Q: The target is a LysR family transcriptional regulator from Gammaproteobacteria: MSAARRTRPVDLSAWGDEPPRWIRLLAAEVEASNRTEAGKRIGMSRSAVSLALANRYPSPSTGGIEQRVIDALDGRECPAQGKRISAEACHEFRHRPAPTHNPMAMRAWRICQGCPHNPQGGDQ

The starting binder is a nanobody, numbered sequentially: QVQLVESGGGLVQAGGSLRLSCAASGNFFDDSIVGWYRQTPGSQRELVATIDVTEYSYAGNTNYVDSVKGRFTISGDNAKNTVYLQMSSLKPEDTAVYYCNLIRYDDDYPRPYDYWGQGTQVTVSS

Backbone model:
């Protein structure tokens, strides 16, 4: 059950040089799984996912699907803070220096250093 | 392979209501997007509303152009393989041919299936 699933990189060229963050999140989820599973996770069809990645989602705006992607994929459970936080908040927290003068904050910091969301190298 | 048949168009007075139907001739494909588009002579076909059809989302994920928000409602009925466009508070500017579109991507197929109906005329008199 540990076989690699990212065999086909998602082509985002339809979005130009700087695809929006929600598109990059969606593409990463598809690459980690597939379009059907990414769709289930955000509550949209495989076709909606495929059209969004191709920059052809048939809507006057993408605000609805963007928000679904953000809500489902731009959060992570933070064991250090005991709640779901944004990717930006996680990045900010894991890059704080060790708060050696506060034992409770130091405990949280140590939990973060061993967290699955804090990748090896930690300084990305 | 899939045929789409629109119905429910016609002549109605301004302020009136119509309900358009788009029925598939075979099984309605899960994991597809169904849309209503409209076109007047001399103009390009424009989006009106879409619904994302999945077996795991009864409420559907819907989108509307601003000009029809609050007046039109798109919905699906899986038991009848049909998508509806309920149009209320109709205006003369809603007069157009209305087309149903279905788009479906399969995992191993490089291009989407993209089906269009033949259209149904809606005419709103003042």
């Amino acid at each position: 059950m540990s076989a690699a699933r990212r065999t086909r990189p998602v082509d985002l060229s339809a979005w130009g040089d700087e695809p929006p963050r929600w598109i990059r999140l969606l593409a990463a989820e598809v690459e980690a799984s597939n379009r059907t599973e990414a769709g289930k996770r955000i509550g949209m069809s495989r076709s909606a996912v495929s059209l969004a990645l191709a920059n052809r989602y048939p809507s006057p705006s993408t605000g609805g699907i963007e928000q679904r992607v953000i809500d489902a994929l731009d959060g992570r459970e933070c064991p250090a803070q005991g709640k779901r936080i944004s990717a930006e908040a996680c990045h900010e927290f894991r890059h704080r220096p060790a708060p050696t003068h506060n034992p409770m904050a130091m405990r949280a910091w140590r939990i973060c250093q061993g967290c699955p969301h804090n990748p090896q190298g930690g300084d990305q | 392979q899939v045929q789409l048949v629109e119905s429910g168009g016609g002549l109605v007075q301004a302020g009136g209501s119509l309900r358009l139907s788009c029925a598939a001739s075979g099984n309605f494909f899960d994991d597809s997007i169904v849309g209503w588009y409209r076109q007047t002579p001399g103009s390009q076909r424009e989006l009106v509303a879409t619904i994302d059809v999945t077996e795991y989302s009864y409420a559907g994920n819907t989108n509307y152009v601003d000009s029809v928000k609050g007046r039109f409602t798109i919905s699906g009925d899986n038991a009848k393989n049909t998508v509806y466009l309920q149009m209320s508070s109709l205006k003369p500017e809603d007069t157009a041919v209305y087309y149903c579109n279905l788009i479906r991507y399969d995992d191993d197929y490089p291009r989407p299936y993209d089906y269009w109906g033949q259209g149904t005329q809606v005419t709103v008199s003042s």

A: None of these binders has been made or tested; all structures and binding effects are predictions.

Q: What is the expected affinity change for I33A+Y105N?

A: A large decrease. In the starting binder, Ile33 of CDR1 sits against target Ala48, Leu51, Tyr57 and Pro58, while Tyr105 of CDR3 covers target Ser47, Ser50 and Leu51. The variant cannot be placed reliably on the target. Shrinking both side chains probably removes too much nonpolar surface.

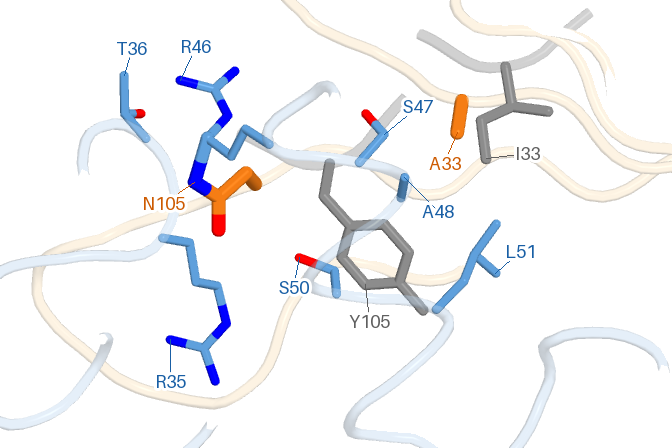
I33A+Y105N near target Ser47, Ala48 and Leu51, with old side chains gray, new ones orange and target residues blue. The close-ups each come from a single predicted structure, whose polar contacts are dashed; the description keeps to bonds found in a majority of the models.

Q: Should I prioritize D31S+D52G when choosing which binders to make?

A: No, predicted binding falls sharply. Binder Asp31 forms a salt bridge with target Arg46, and Asp52 in CDR2 hydrogen-bonds to the side chain and backbone of target Ser45. Without both carboxylates no convincing complex emerges, suggesting that at least one is an anchor.

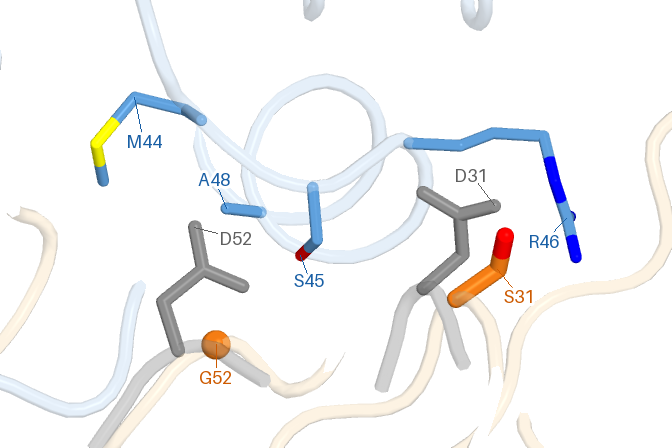
D31S+D52G beside target Met44, Ser45 and Arg46.

Q: Is I33V+T54P harmful or helpful to the complex?

A: Helpful, by prediction. The binder's smaller Val33 gives up target Tyr57 but keeps Ser47, Ala48, Leu51 and Pro58. In CDR2, Pro54 meets target Met44 where threonine met Ser45. Proline may suit that nonpolar neighbor and stiffen the loop, though either mutation could be responsible. Both carry forward into the parent sequence, the best so far and the basis for comparison.

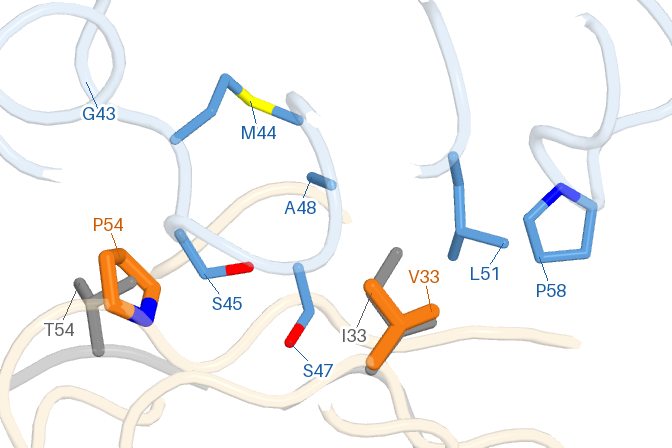
I33V+T54P among target Met44, Ser45, Leu51 and Pro58.

Q: Evaluate V33L+I103N: better binder, worse binder, or equivalent?

A: A much worse binder in the model. Its Leu33 trades target Ser47 for Tyr57, and its Thr50 and Asn63 lose hydrogen bonds to target Pro58 and Ser59. In CDR3, Asn103 still touches target Leu51, but a polar amide is probably a poorer partner for leucine than isoleucine is.

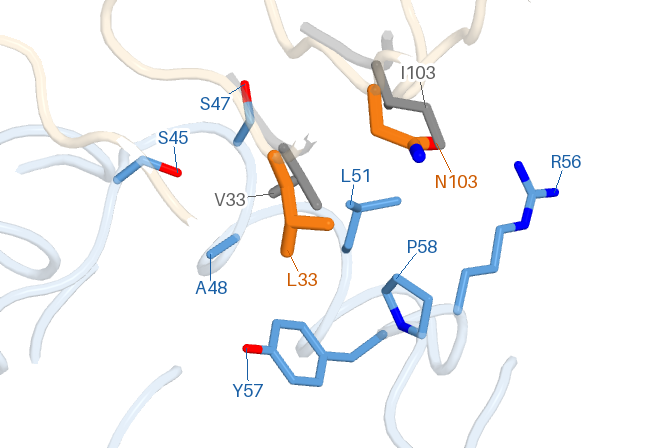
V33L+I103N with target Ala48, Leu51, Tyr57 and Pro58.

Q: How is affinity expected to change with S32E+V33L?

A: It drops steeply. Binder Glu32 gains a hydrogen bond to target Ser47, which serine only grazed, but binder Leu33 leaves target Ser47, Ala48 and Leu51, touching just Tyr57 and Pro58. The binder's Asp31 also loses its backbone hydrogen bond to target Ser47. Leucine's longer shape may fit badly against this helix.

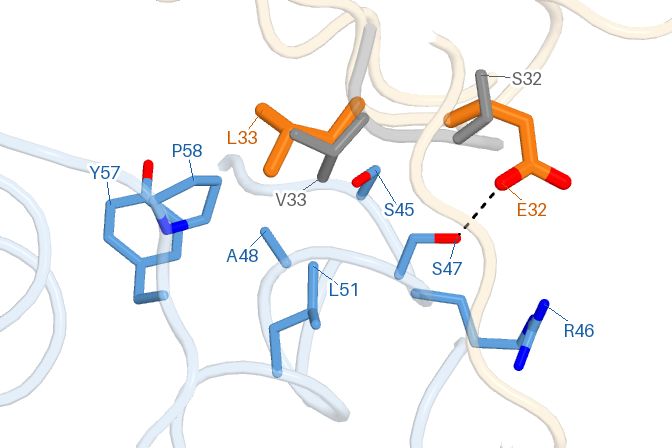
S32E+V33L near target Ser47, Leu51, Tyr57 and Pro58.

Q: Does F28Y+P54N deserve priority?

A: Not particularly; predicted binding is about unchanged. Binder position 28 makes no lasting contact with either ring. Binder Asn54 rests against target Ser45 instead of Met44, which suggests that proline is not essential there.

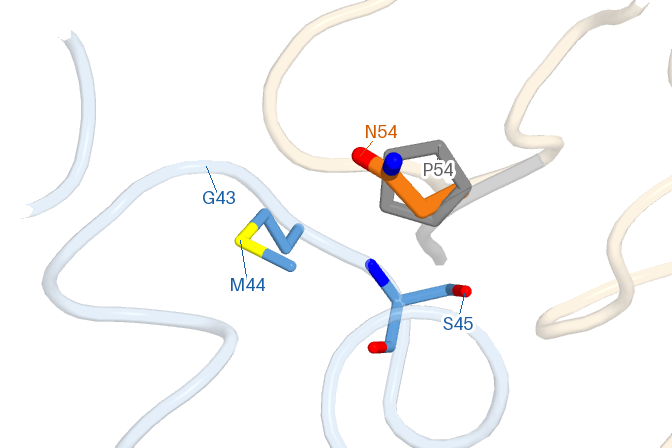
P54N beside target Gly43, Met44 and Ser45.

Q: Does T50Y+D107Q harm or help the complex?

A: It is predicted to harm it. Binder Tyr50 hydrogen-bonds to target Tyr57, replacing threonine's bond to the Pro58 backbone, while binder Asn63 loses target Ser59. In CDR3, Gln107 keeps target Arg46 and adds hydrogen bonds to Arg35 and Thr36. These may not repay the extra bulk at binder position 50 or the loss of negative charge near two arginines.

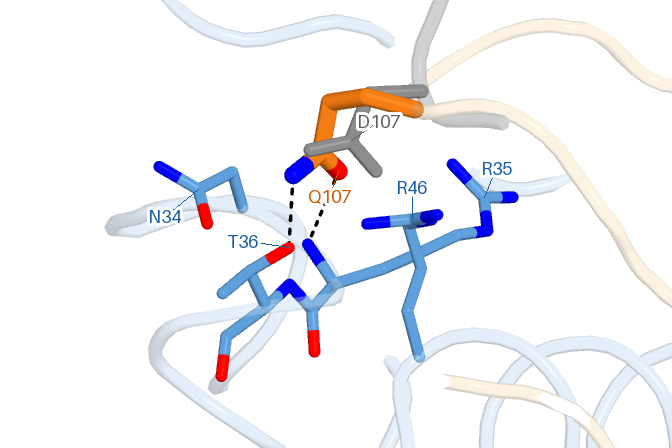
D107Q with target Asn34, Arg35, Thr36 and Arg46.

Q: Is I103V+D106E better, worse, or equivalent?

A: Equivalent, as modelled. Binder Val103 retains isoleucine's contact with target Leu51, and binder Glu106 retains aspartate's salt bridge to target Arg46, so the chemistry is conserved. A new salt bridge from binder Asp114 to target Arg56 brings no evident net gain.

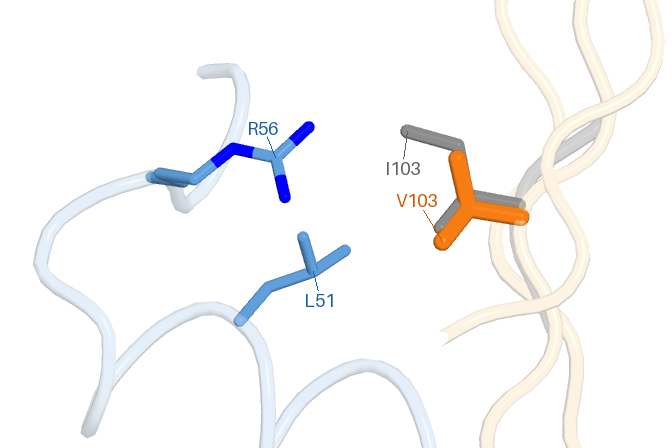
I103V next to target Leu51 and Arg56.

Q: What affinity change should I expect from V33Y+D114S?

A: A large predicted decrease. Binder Tyr33 loses target Ser47 and Ala48 and hydrogen-bonds to the target's Pro58 backbone, while binder Thr50 loses its hold on that proline. The ring seems too large for valine's space. Binder Ser114 gives up only a faint contact with target Arg56.

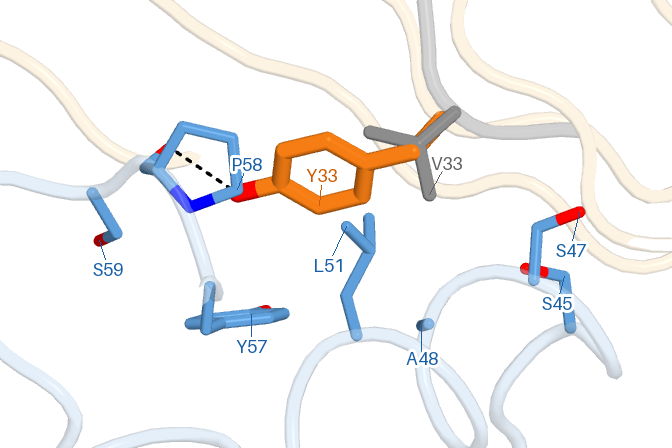
V33Y among target Ala48, Leu51, Tyr57 and Pro58.

Q: Should D31Y+V33K be high on my list?

A: No, computed binding falls greatly, and the variant has no dependable bound arrangement. Binder Tyr31 cannot reproduce aspartate's salt bridge to target Arg46, and binder Lys33 would bring a charge to the nonpolar patch of target Ala48, Leu51 and Pro58. Either could be costly.

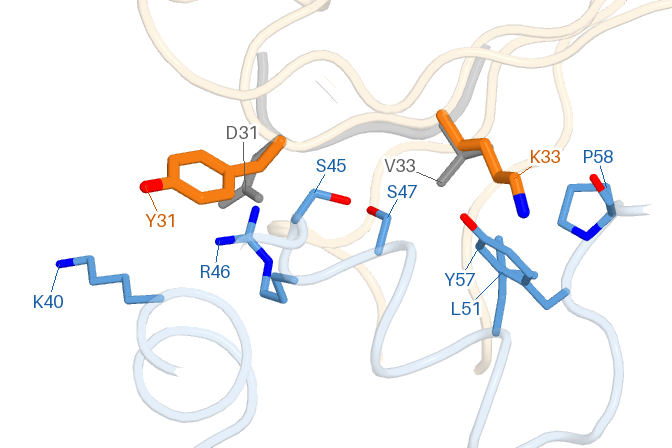
D31Y+V33K laid onto the parent's pose, near target Arg46, Ser47, Leu51 and Pro58.

Q: Is Y105F+D106Y harmful or helpful?

A: Harmful, the prediction says. Binder Phe105 keeps tyrosine's backbone hydrogen bonds and its contacts with target Ser47, Ser50 and Leu51. Binder Tyr106 only brushes target Arg46, where aspartate made a salt bridge. That is the visible loss, but the missing hydroxyl at binder position 105 may also matter.

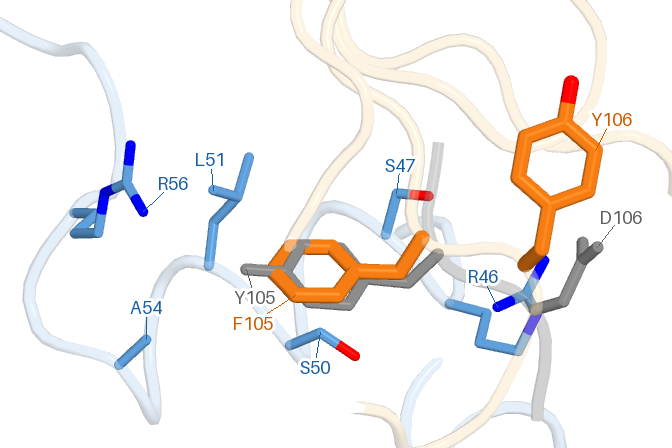
Y105F+D106Y beside target Arg46, Ser47, Ser50 and Leu51.

Q: How does D52T+P54S rate: better, worse, or equivalent?

A: Far worse in predicted binding. Binder Thr52 still touches target Met44 but loses aspartate's hydrogen bonds to Ser45. Binder Ser54 shifts from target Met44 to Ser45, just as the tolerated asparagine did, so losing binder Asp52 is the likelier cause.

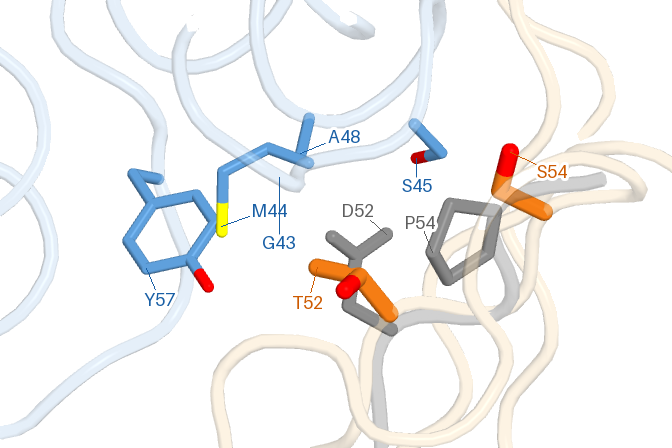
D52T+P54S near target Gly43, Met44 and Ser45.

Q: What is the expected effect of I103F+D106Y on affinity?

A: None to speak of. Binder Phe103 keeps target Leu51 and adds Ser47, while binder Tyr105 loses that leucine and Tyr106 again forfeits the salt bridge to target Arg46. Either the bridge is dispensable or the larger hydrophobic side chain compensates.

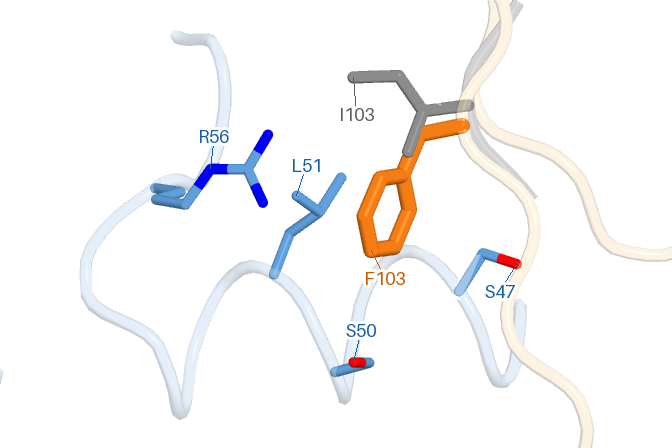
I103F with target Ser47, Ser50, Leu51 and Arg56.

Q: Would you prioritize T50F+Y105H?

A: No, modelled binding is much weaker. Binder Phe50 spreads over target Tyr57, Pro58 and Ser59 but lacks threonine's hydrogen bond, and binder Val33 loses target Pro58. Binder His105 hydrogen-bonds to target Ser50 yet no longer covers Leu51. Crowding at one site and lost nonpolar contact at the other may both contribute.

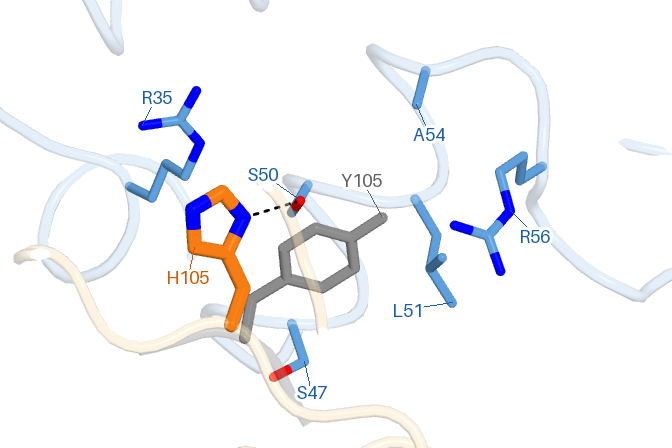
Y105H near target Arg35, Ser47, Ser50 and Leu51.

Q: Would P54I+Y105N hurt or help the complex?

A: It is expected to hurt. Binder Ile54 extends from target Met44 to Gly43 and Ser45. Binder Asn105 keeps the backbone hydrogen bonds and adds a bond to target Ser50, but no longer lies against Ser47 and Leu51. A small polar group appears to be a poor substitute for the ring.

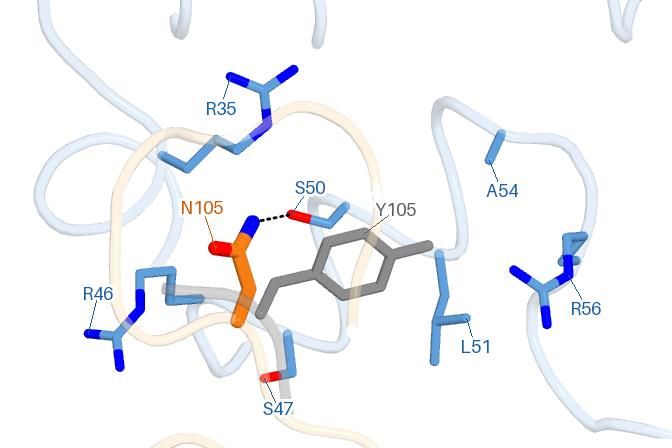
Y105N beside target Arg46, Ser47, Ser50 and Leu51.

Q: Evaluate V33F+Y105S: better, worse, or equivalent?

A: A worse binder, by prediction. Its Phe33 exchanges target Ser47 for Tyr57, and its Thr50 loses the hydrogen bond to target Pro58. Binder Ser105 bonds to target Ser50 but lacks tyrosine's broad contact. Both echo earlier setbacks, though their effects cannot be separated.

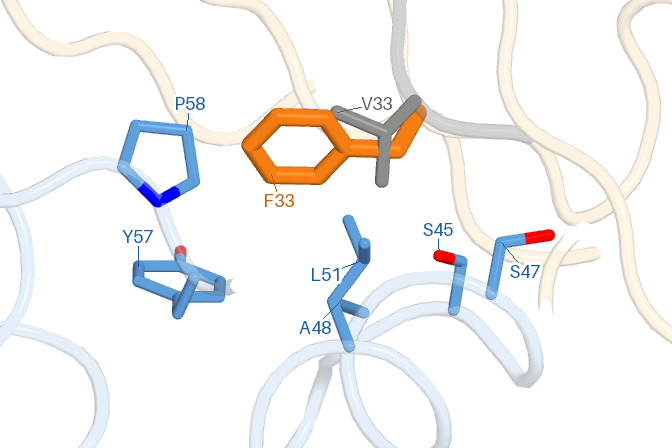
V33F among target Ala48, Leu51, Tyr57 and Pro58.

Q: What affinity change is expected for I103L+P110D?

A: An increase, and both mutations join the parent sequence. Binder Leu103 reaches target Pro58 as well as Leu51, plausibly filling the nonpolar patch better. Binder Asp31 gains hydrogen bonds to target Ser47, and binder Tyr105 reaches target Ala54, although binder Thr50 loses its hydrogen bond. Neither proline nor aspartate at binder position 110 holds a contact, so any contribution there is unexplained.

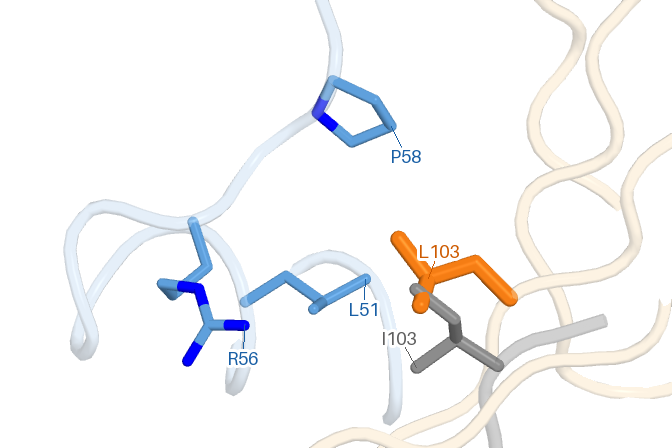
I103L next to target Leu51, Arg56 and Pro58.

Q: Is D31Q+R104M one to prioritize?

A: No, predicted binding falls below that of the new parent sequence. Binder Gln31 keeps hydrogen bonds to target Arg46 and Ser47 but loses the salt bridge to that arginine. Binder position 104 merely skims target Ser47 before and after, so the missing negative charge is the likelier explanation.

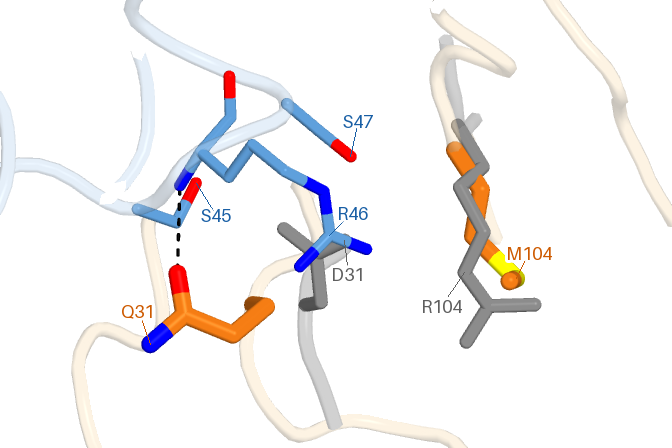
D31Q+R104M near target Ser45, Arg46 and Ser47.

Q: Which design comes out best overall?

A: The one carrying I33V+T54P+I103L+P110D, which has a confidently modelled interface and is predicted to bind better than the start: QVQLVESGGGLVQAGGSLRLSCAASGNFFDDSVVGWYRQTPGSQRELVATIDVPEYSYAGNTNYVDSVKGRFTISGDNAKNTVYLQMSSLKPEDTAVYYCNLLRYDDDYDRPYDYWGQGTQVTVSS

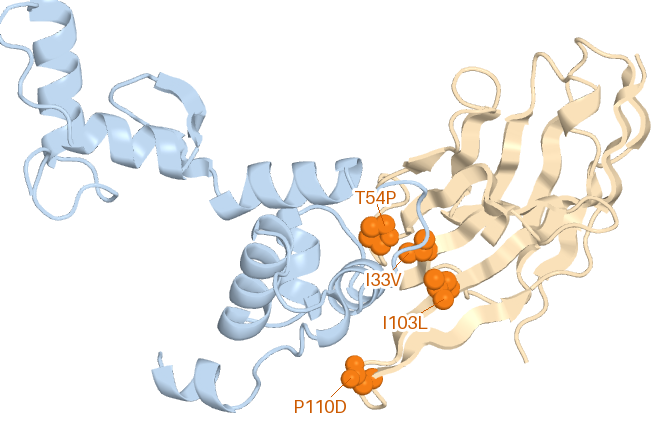
The whole final complex, with the target pale blue, the binder pale orange and the side chains of I33V+T54P+I103L+P110D as orange spheres.

Q: What does this target want from a binder?

A: Because the mutations come in pairs, the preferences at single positions are inferences. Along target Ser45, Arg46 and Ser47, the predictions favor carboxylates: binder Asp52 for hydrogen bonds and binder Asp31 for a salt bridge. In the best design, binder Asp107 also pairs with target Arg35 and Arg46.

Against target Ala48, Leu51 and Pro58, they favor a compact, beta-branched residue such as valine at binder position 33 and a hydrophobic one at 103, with leucine in the best design. Binder Tyr105 supplies a broad ring over the target helix, and the small binder Thr50 fits beside target Pro58. Binder positions 28, 54 and 106 appear more forgiving.

The predictions argue against removing the binder's charge at 31 or 52, putting leucine, lysine or a ring at 33, placing an aromatic at 50, making 103 polar, or replacing Tyr105, even when the substitute offers a new hydrogen bond.